# Side-chain changes in a minibinder against YoeB

The target is the putative mRNA interferase YoeB from Ferruginivarius sediminum, or possibly one domain of it.

Target sequence: MRRVEFSSVARRQLARVAKKRPELLSAVFESVADLRLDPFGGLNKPEPLRGSYQGYWSIRLNKKDRLVYTVADDSILVYSVEGHYNDH

Starting binder, a helical miniprotein of 93 residues: MVEEILEEMKKVNSPEEVIDKMVDFAVKEAGEGDVKKAYETLYIFFKAFKGYFPEKDQKIIEEYLEKLEKALEKKDEKELKKLMLELLKKLPN

Modelled complex:
């Protein structure tokens, strides 16, 4: 299984979130476990992004927030866990 | 990991820095696929470093530590998660 790594942006988002929105922290922990099993089709229904974000994937954490990541051979890199992605 | 935590915490001087470090270590555990250990790491930090928090927050932390320890003894992962989220919500921003 791939290990999951977090960008400095994602880590700063999570530190801020732990105090104000701990449900999002919990959602990230659990979503990461599912991504390790299947980053392309798991329980979180990952979707590939298009256009200028081609090569990136996202999963929905809640109504407002997406977890955005890329998949390599041995790892998954999470770029952000907070905010809305709007490239349609 | 305990030795690494203790070394990193020598530089810490505020409750915000405690939160930053506990999340950093917990995220590494979740990234290795051990979500249970991610929550246990948060517990370890609150237990070891509650003294960095204001006195009224320490009282809240102590109350929750008793409940968290019981959940750990029973290996009740759902209760551990629930209690940890409640504690985080009760601490002031």
């Amino acid at each position: 299984m791939r290990r999951v790594e977090f960008s400095s942006v994602a880590r700063r988002q999570l530190a801020r979130v732990a105090k104000k929105r701990p449900e999002l922290l919990s959602a990230v922990f659990e979503s990461v476990a599912d991504l390790r099993l299947d980053p392309f089709g798991g329980l979180n229904k990952p979707e590939p992004l298009r256009g200028s974000y081609q090569g990136y994937w996202s999963i929905r954490l809640n109504k407002k927030d997406r977890l955005v990541y890329t998949v390599a051979d041995d790892s998954i890199l999470v770029y952000s866990v907070e905010g809305h992605y709007n490239d349609h | 990991m305990v030795e690494e935590i203790l070394e990193e915490m020598k530089k810490v001087n505020s409750p915000e820095e405690v939160i930053d470090k506990m999340v950093d270590f917990a995220v590494k555990e979740a990234g290795e696929g051990d979500v249970k250990k991610a929550y246990e790491t948060l517990y370890i930090f609150f237990k070891a470093f509650k003294g960095y928090f204001p006195e009224k927050d320490q009282k809240i932390i102590e109350e929750y530590l008793e409940k968290l320890e019981k959940a750990l003894e029973k290996k009740d992962e759902k209760e551990l998660k629930k209690l940890m989220l409640e504690l985080l919500k009760k601490l002031p921003n």

The site is mostly helical, with a strand along one edge. It combines the target's nonpolar F6, L14, A15, P22 and F29 with its polar or charged R11, K19, E23, S26 and E30.

All structures and binding outcomes here come from computed models of the complex, not from measurements. Each variant is compared with the baseline, the best design up to that point. Residues belong to the binder unless marked as the target's.

## 1. A26S/V27I/Y39F

A26 and Y39 rest on target F29, Y39 also hydrogen-bonds to target S26, and V27 touches target F6. The variant scores level with the baseline and is set aside. I27 additionally reaches target R11 and L14, but the new serine only grazes target F29 and F39 cannot form the hydrogen bond. Gains and losses may cancel.

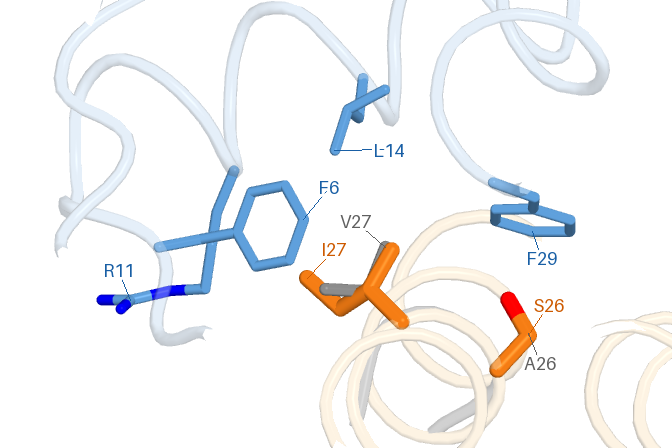
V27I and A26S near target F6, R11, L14 and F29, with old side chains gray, new ones orange and target residues blue. Only one of the repeated predictions is pictured each time, with dashes for its possible hydrogen bonds; the text counts only contacts that most of the models share.

## 2. V35I

V35, in helix 3, lies against target F29 and E30. Isoleucine is predicted to be tolerated, without benefit, so valine stays. I35 touches only target F29, suggesting that the extra carbon finds no useful surface.

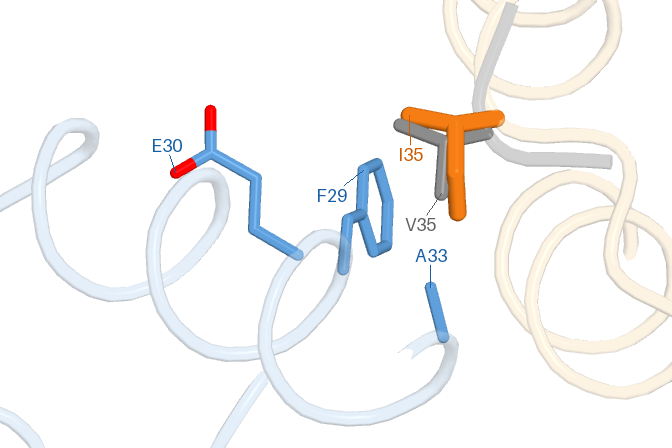
V35I beside target F29, E30 and A33.

## 3. L42I

L42, further along helix 3, just brushes target F29. Predicted binding is essentially unchanged, and the baseline stands. I42 makes the same marginal contact, so moving the branch point apparently adds no packing.

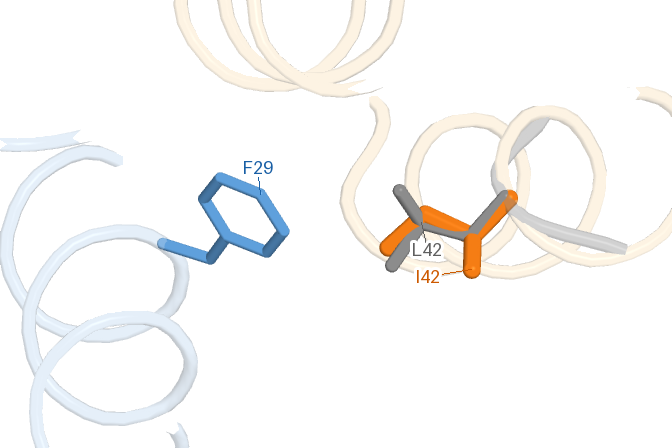
L42I with target F29.

## 4. I19L

I19, in helix 2, leans on target K19. The variant is predicted to bind far worse and is dropped. The model cannot place it reliably on the target. Since the two residues are equal in size, isoleucine's shape probably matters here.

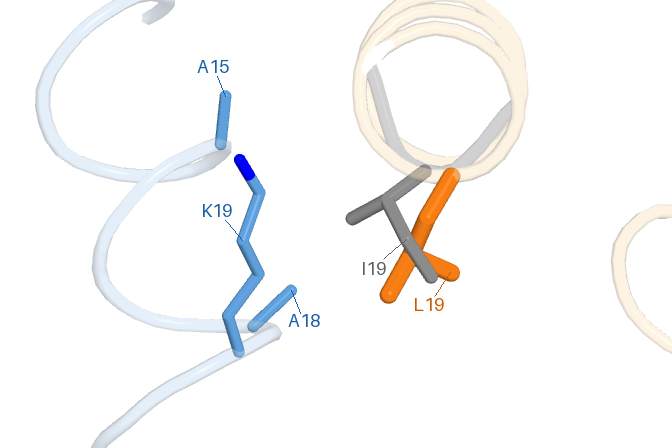
I19L near target A15, A18 and K19.

## 5. L42V

This change shortens L42, which skims target F29. The result scores about the same as the baseline and is not kept. V42 has no consistent partner. Elsewhere, M84 gains packing against target F29 and K81 against target S26 and E30, while the Y39 hydrogen bond and L85 contact with target S26 disappear. These shifts may offset each other.

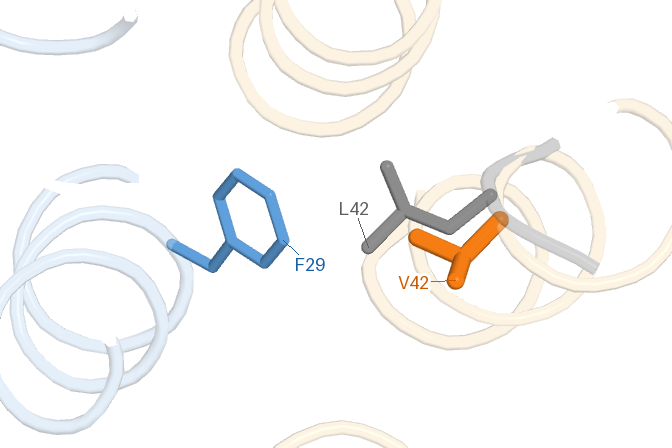
L42V with target F29.

## 6. A38G

A38, in helix 3, sets its methyl group against target F29. Glycine is predicted to be severely damaging and is rejected. No dependable binding arrangement emerges, perhaps because glycine both leaves a gap beside the ring and loosens the helix.

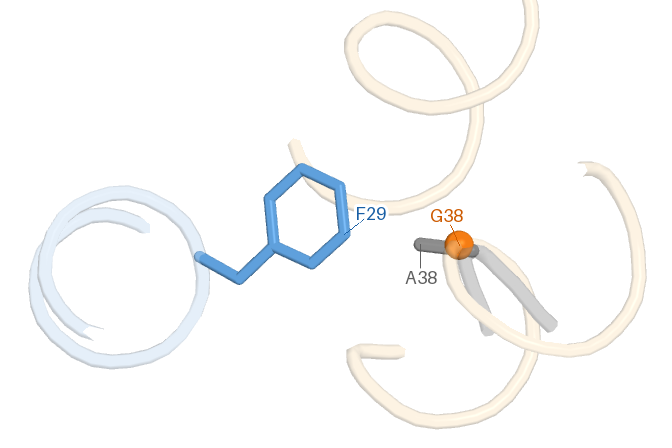
A38G beside target F29.

## 7. E16D

E16, early in helix 2, has no lasting contact with the target. The variant scores above the baseline and replaces it. D16 lightly touches target K19. The shorter side chain may hold its negative charge nearer the lysine, though this contact is thin evidence.

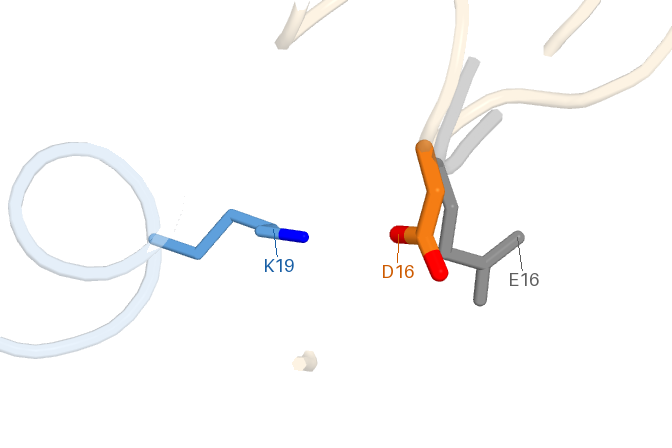
E16D with target K19.

## 8. D20N

D20, one helical turn along, grazes target A15. The variant is expected to be a weaker binder, so aspartate stays. N20 keeps that faint contact, but A26 loses its packing on target F29 and V35 on target E30. Removing a negative charge near target K19 may shift how the binder sits.

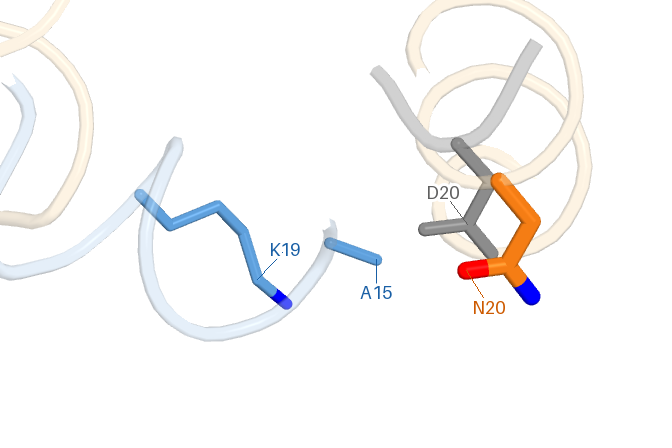
D20N near target A15 and K19.

## 9. L6K

L6, in helix 1, makes no stable contact with the target. Lysine is predicted to be advantageous and is carried forward. K6 has no target partner either, so contacts do not explain the gain.

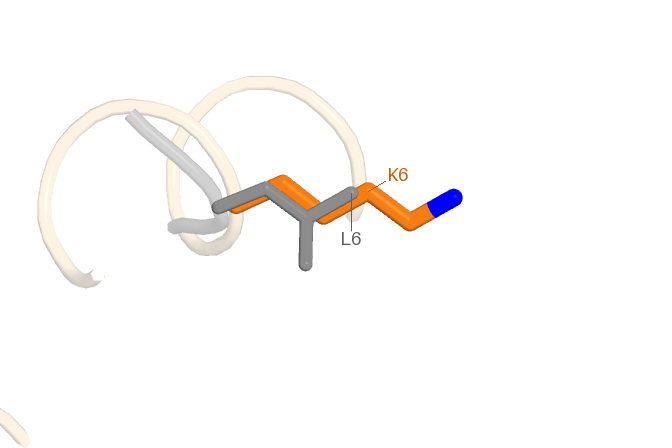
L6K, with no target residue close enough to show.

## 10. A30W

A30, late in helix 2, sits against target F29. The variant scores far below the baseline and is discarded. Its position on the target is uncertain. Most likely the two backbones approach too closely here to admit an indole ring.

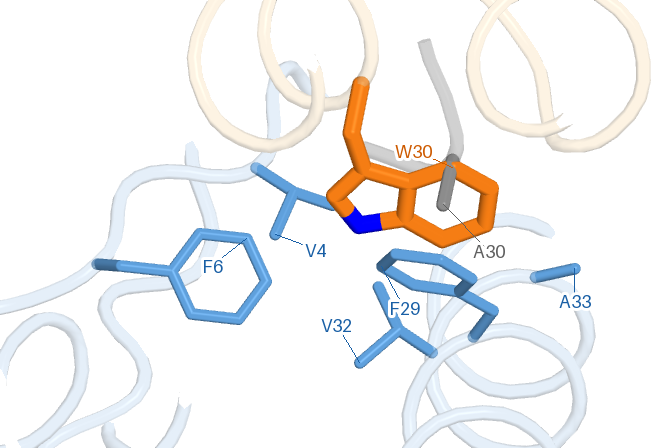
A30W among target V4, F6, F29, V32 and A33.

## 11. E32F

E32 hydrogen-bonds through its backbone to target R36. The change is predicted to be neutral and is not adopted. F32 preserves the bond, and N93 picks up a contact with target K19. A backbone interaction plausibly depends little on the side chain.

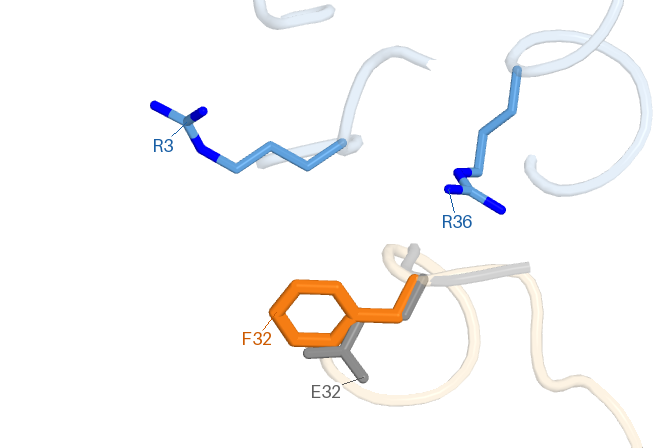
E32F near target R3 and R36.

## 12. V27W/Y39L/K81R

In the baseline, V27 touches target F6 and F29, and Y39 touches target F29. Y39 and K81 both hydrogen-bond to target S26, and K81 forms a salt bridge with target E30. The variant is expected to be a much weaker binder and is dropped. It has no reliably modelled placement. Crowding by tryptophan and loss of the tyrosine's contacts are plausible causes, but no single change can be blamed.

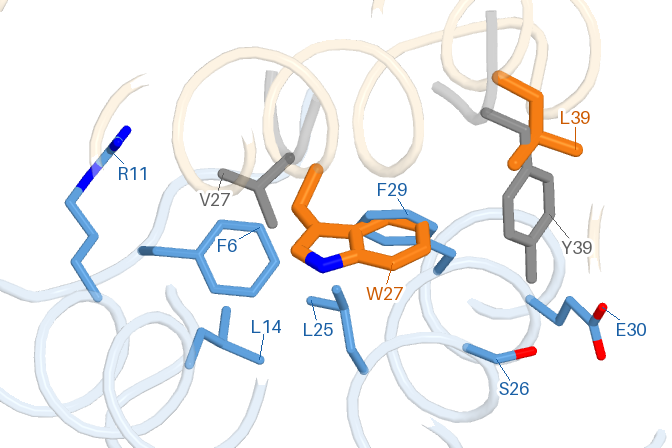
V27W and Y39L laid onto the baseline's pose, with target F6, R11, L14, L25, S26, F29 and E30.

## 13. V27I/L42M/K89R

V27 contacts target F6 and F29, L42 hardly reaches target F29, and K89 lies on target P22 while pairing with target E23. The variant is predicted to bind better, and all three changes enter the baseline.

I27 now spans target F6, R11 and L14. M42 settles against target F29, although A26 loses that contact, and R89 keeps the lysine's interactions. Flexible, unbranched methionine may reach the ring where leucine, isoleucine and valine fall short. The credit cannot be divided, however, and V27I also appears in the neutral variant 1.

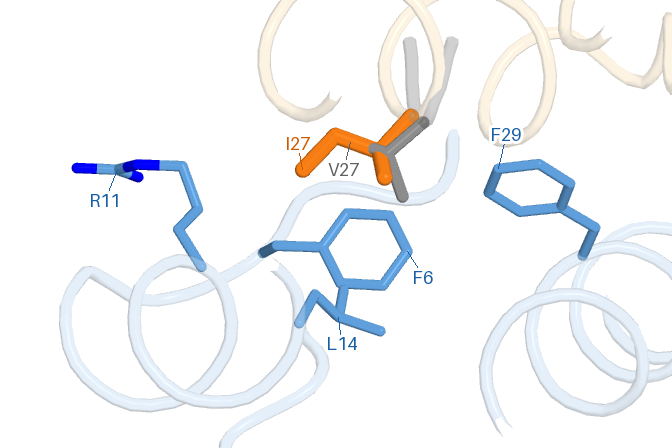
V27I with target F6, R11, L14 and F29.

## 14. L85I

L85, in helix 5, rests on target P22 and S26. The isoleucine variant scores above the baseline and is kept. I85 has the same partners, while D16 now packs against target K19. The different branching may seat the binder more snugly.

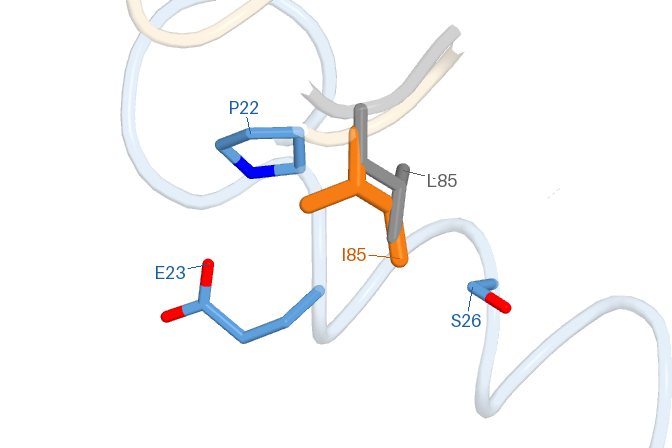
L85I near target P22, E23 and S26.

## 15. D16N/D20S/L88N

D16 lies against target K19, D20 by now forms a salt bridge with it, and L88 covers target P22. Together the changes are predicted to be damaging, and none is retained.

N16 hydrogen-bonds to target K19 and N88 still meets target P22, but S20 merely brushes target A15. I85 loses target S26, and N93 loses its packing and hydrogen bond with target K19. The missing salt bridge is a likely contributor, consistent with D20N, though a polar amide against proline may also be costly.

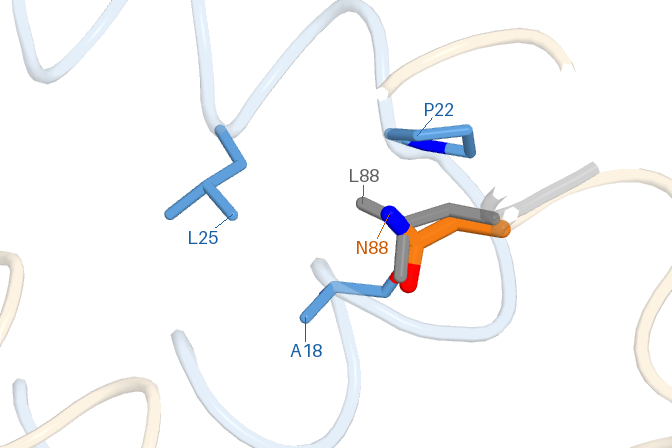
L88N near target A18, P22 and L25.

## 16. E62D

E62, in helix 4, has no regular partner on the target. The variant scores on a par with the baseline, which stands. D62 is also outside the interface, which probably explains the lack of effect.

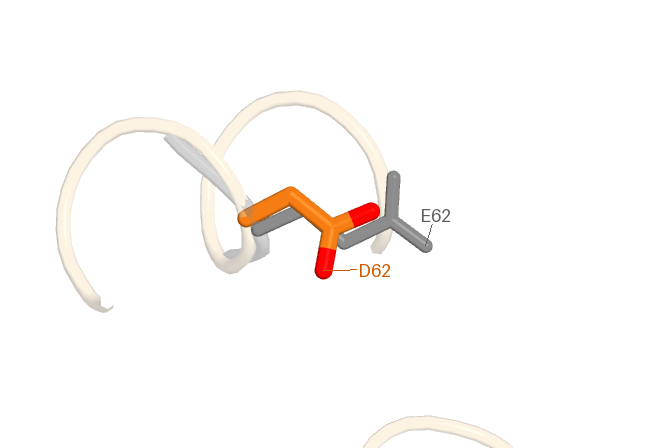
E62D, with no target residue near enough to draw.

## 17. A48L

A48, in helix 3, lies away from the interface. Leucine is predicted to be tolerated but brings no gain and is left out. It makes no persistent target contact, so its extra nonpolar surface seems to go unused.

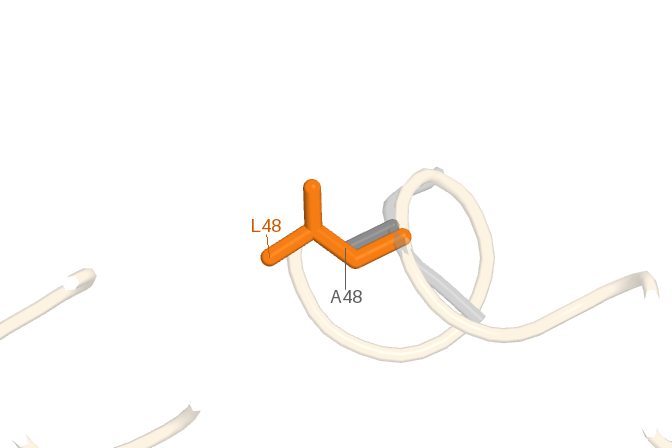
A48L, with no target residue within drawing range.

## 18. I19F

I19 sits against target K19, alongside D16 and D20. The variant is predicted to bind worse, so isoleucine remains. F19 still touches that lysine, but the D16 contact and D20 salt bridge are lost. The ring may push the lysine away from the aspartates; as with I19L, being nonpolar is apparently not enough.

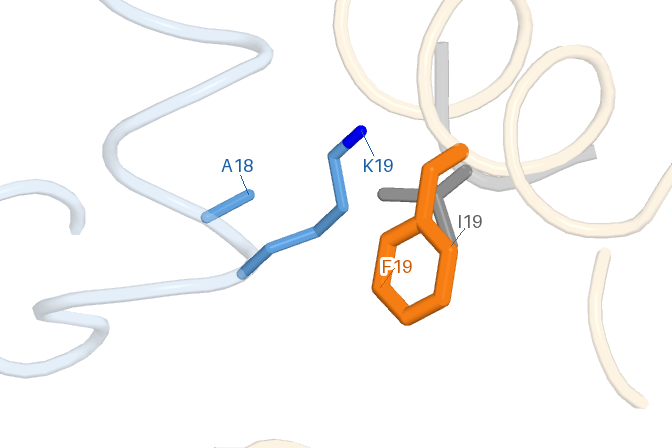
I19F beside target A18 and K19.

## The final design and what the target favors

The best design is variant 14, which carries L6K/E16D/V27I/L42M/L85I/K89R. It is predicted to bind far better than the starting design, with a confidently modelled interface.

Final sequence: MVEEIKEEMKKVNSPDEVIDKMVDFAIKEAGEGDVKKAYETMYIFFKAFKGYFPEKDQKIIEEYLEKLEKALEKKDEKELKKLMIELLRKLPN

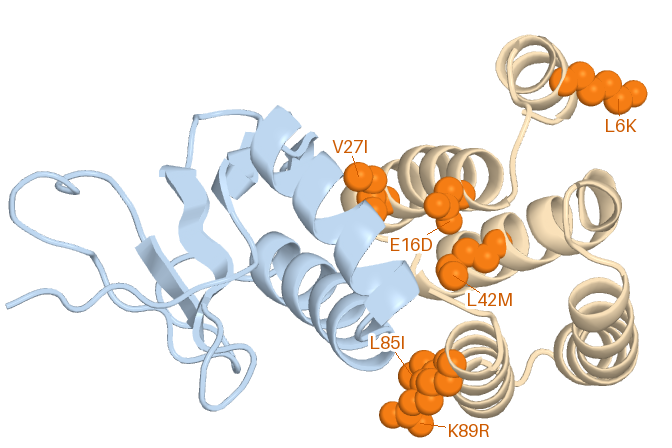
The final complex, with the target pale blue, the binder pale orange and side chains that differ from the start as orange spheres.

The predictions favor a closely fitted nonpolar cradle around target F29: alanines at 30 and 38, with V35, Y39 and M42. Nearby, V23 and I27 together cover target F6, L14 and A15, while I85 and L88 cover target P22. I27, M42 and R89 are supported only as a group, and the benefit of K6 is unexplained.

Around this core, the models favor complementary charges: D16 and D20 at target K19, with I19 packed alongside, K81 at target E30, and R89 at target E23. Hydrogen bonds link Y39 to target S26, and the backbones of G31 and E32 to target V4 and R36, respectively.

The predictions argue against a bulky residue at 30, glycine at 38, leucine or phenylalanine at 19, and removing the charge at 20, as well as the combinations V27W/Y39L/K81R and D16N/D20S/L88N.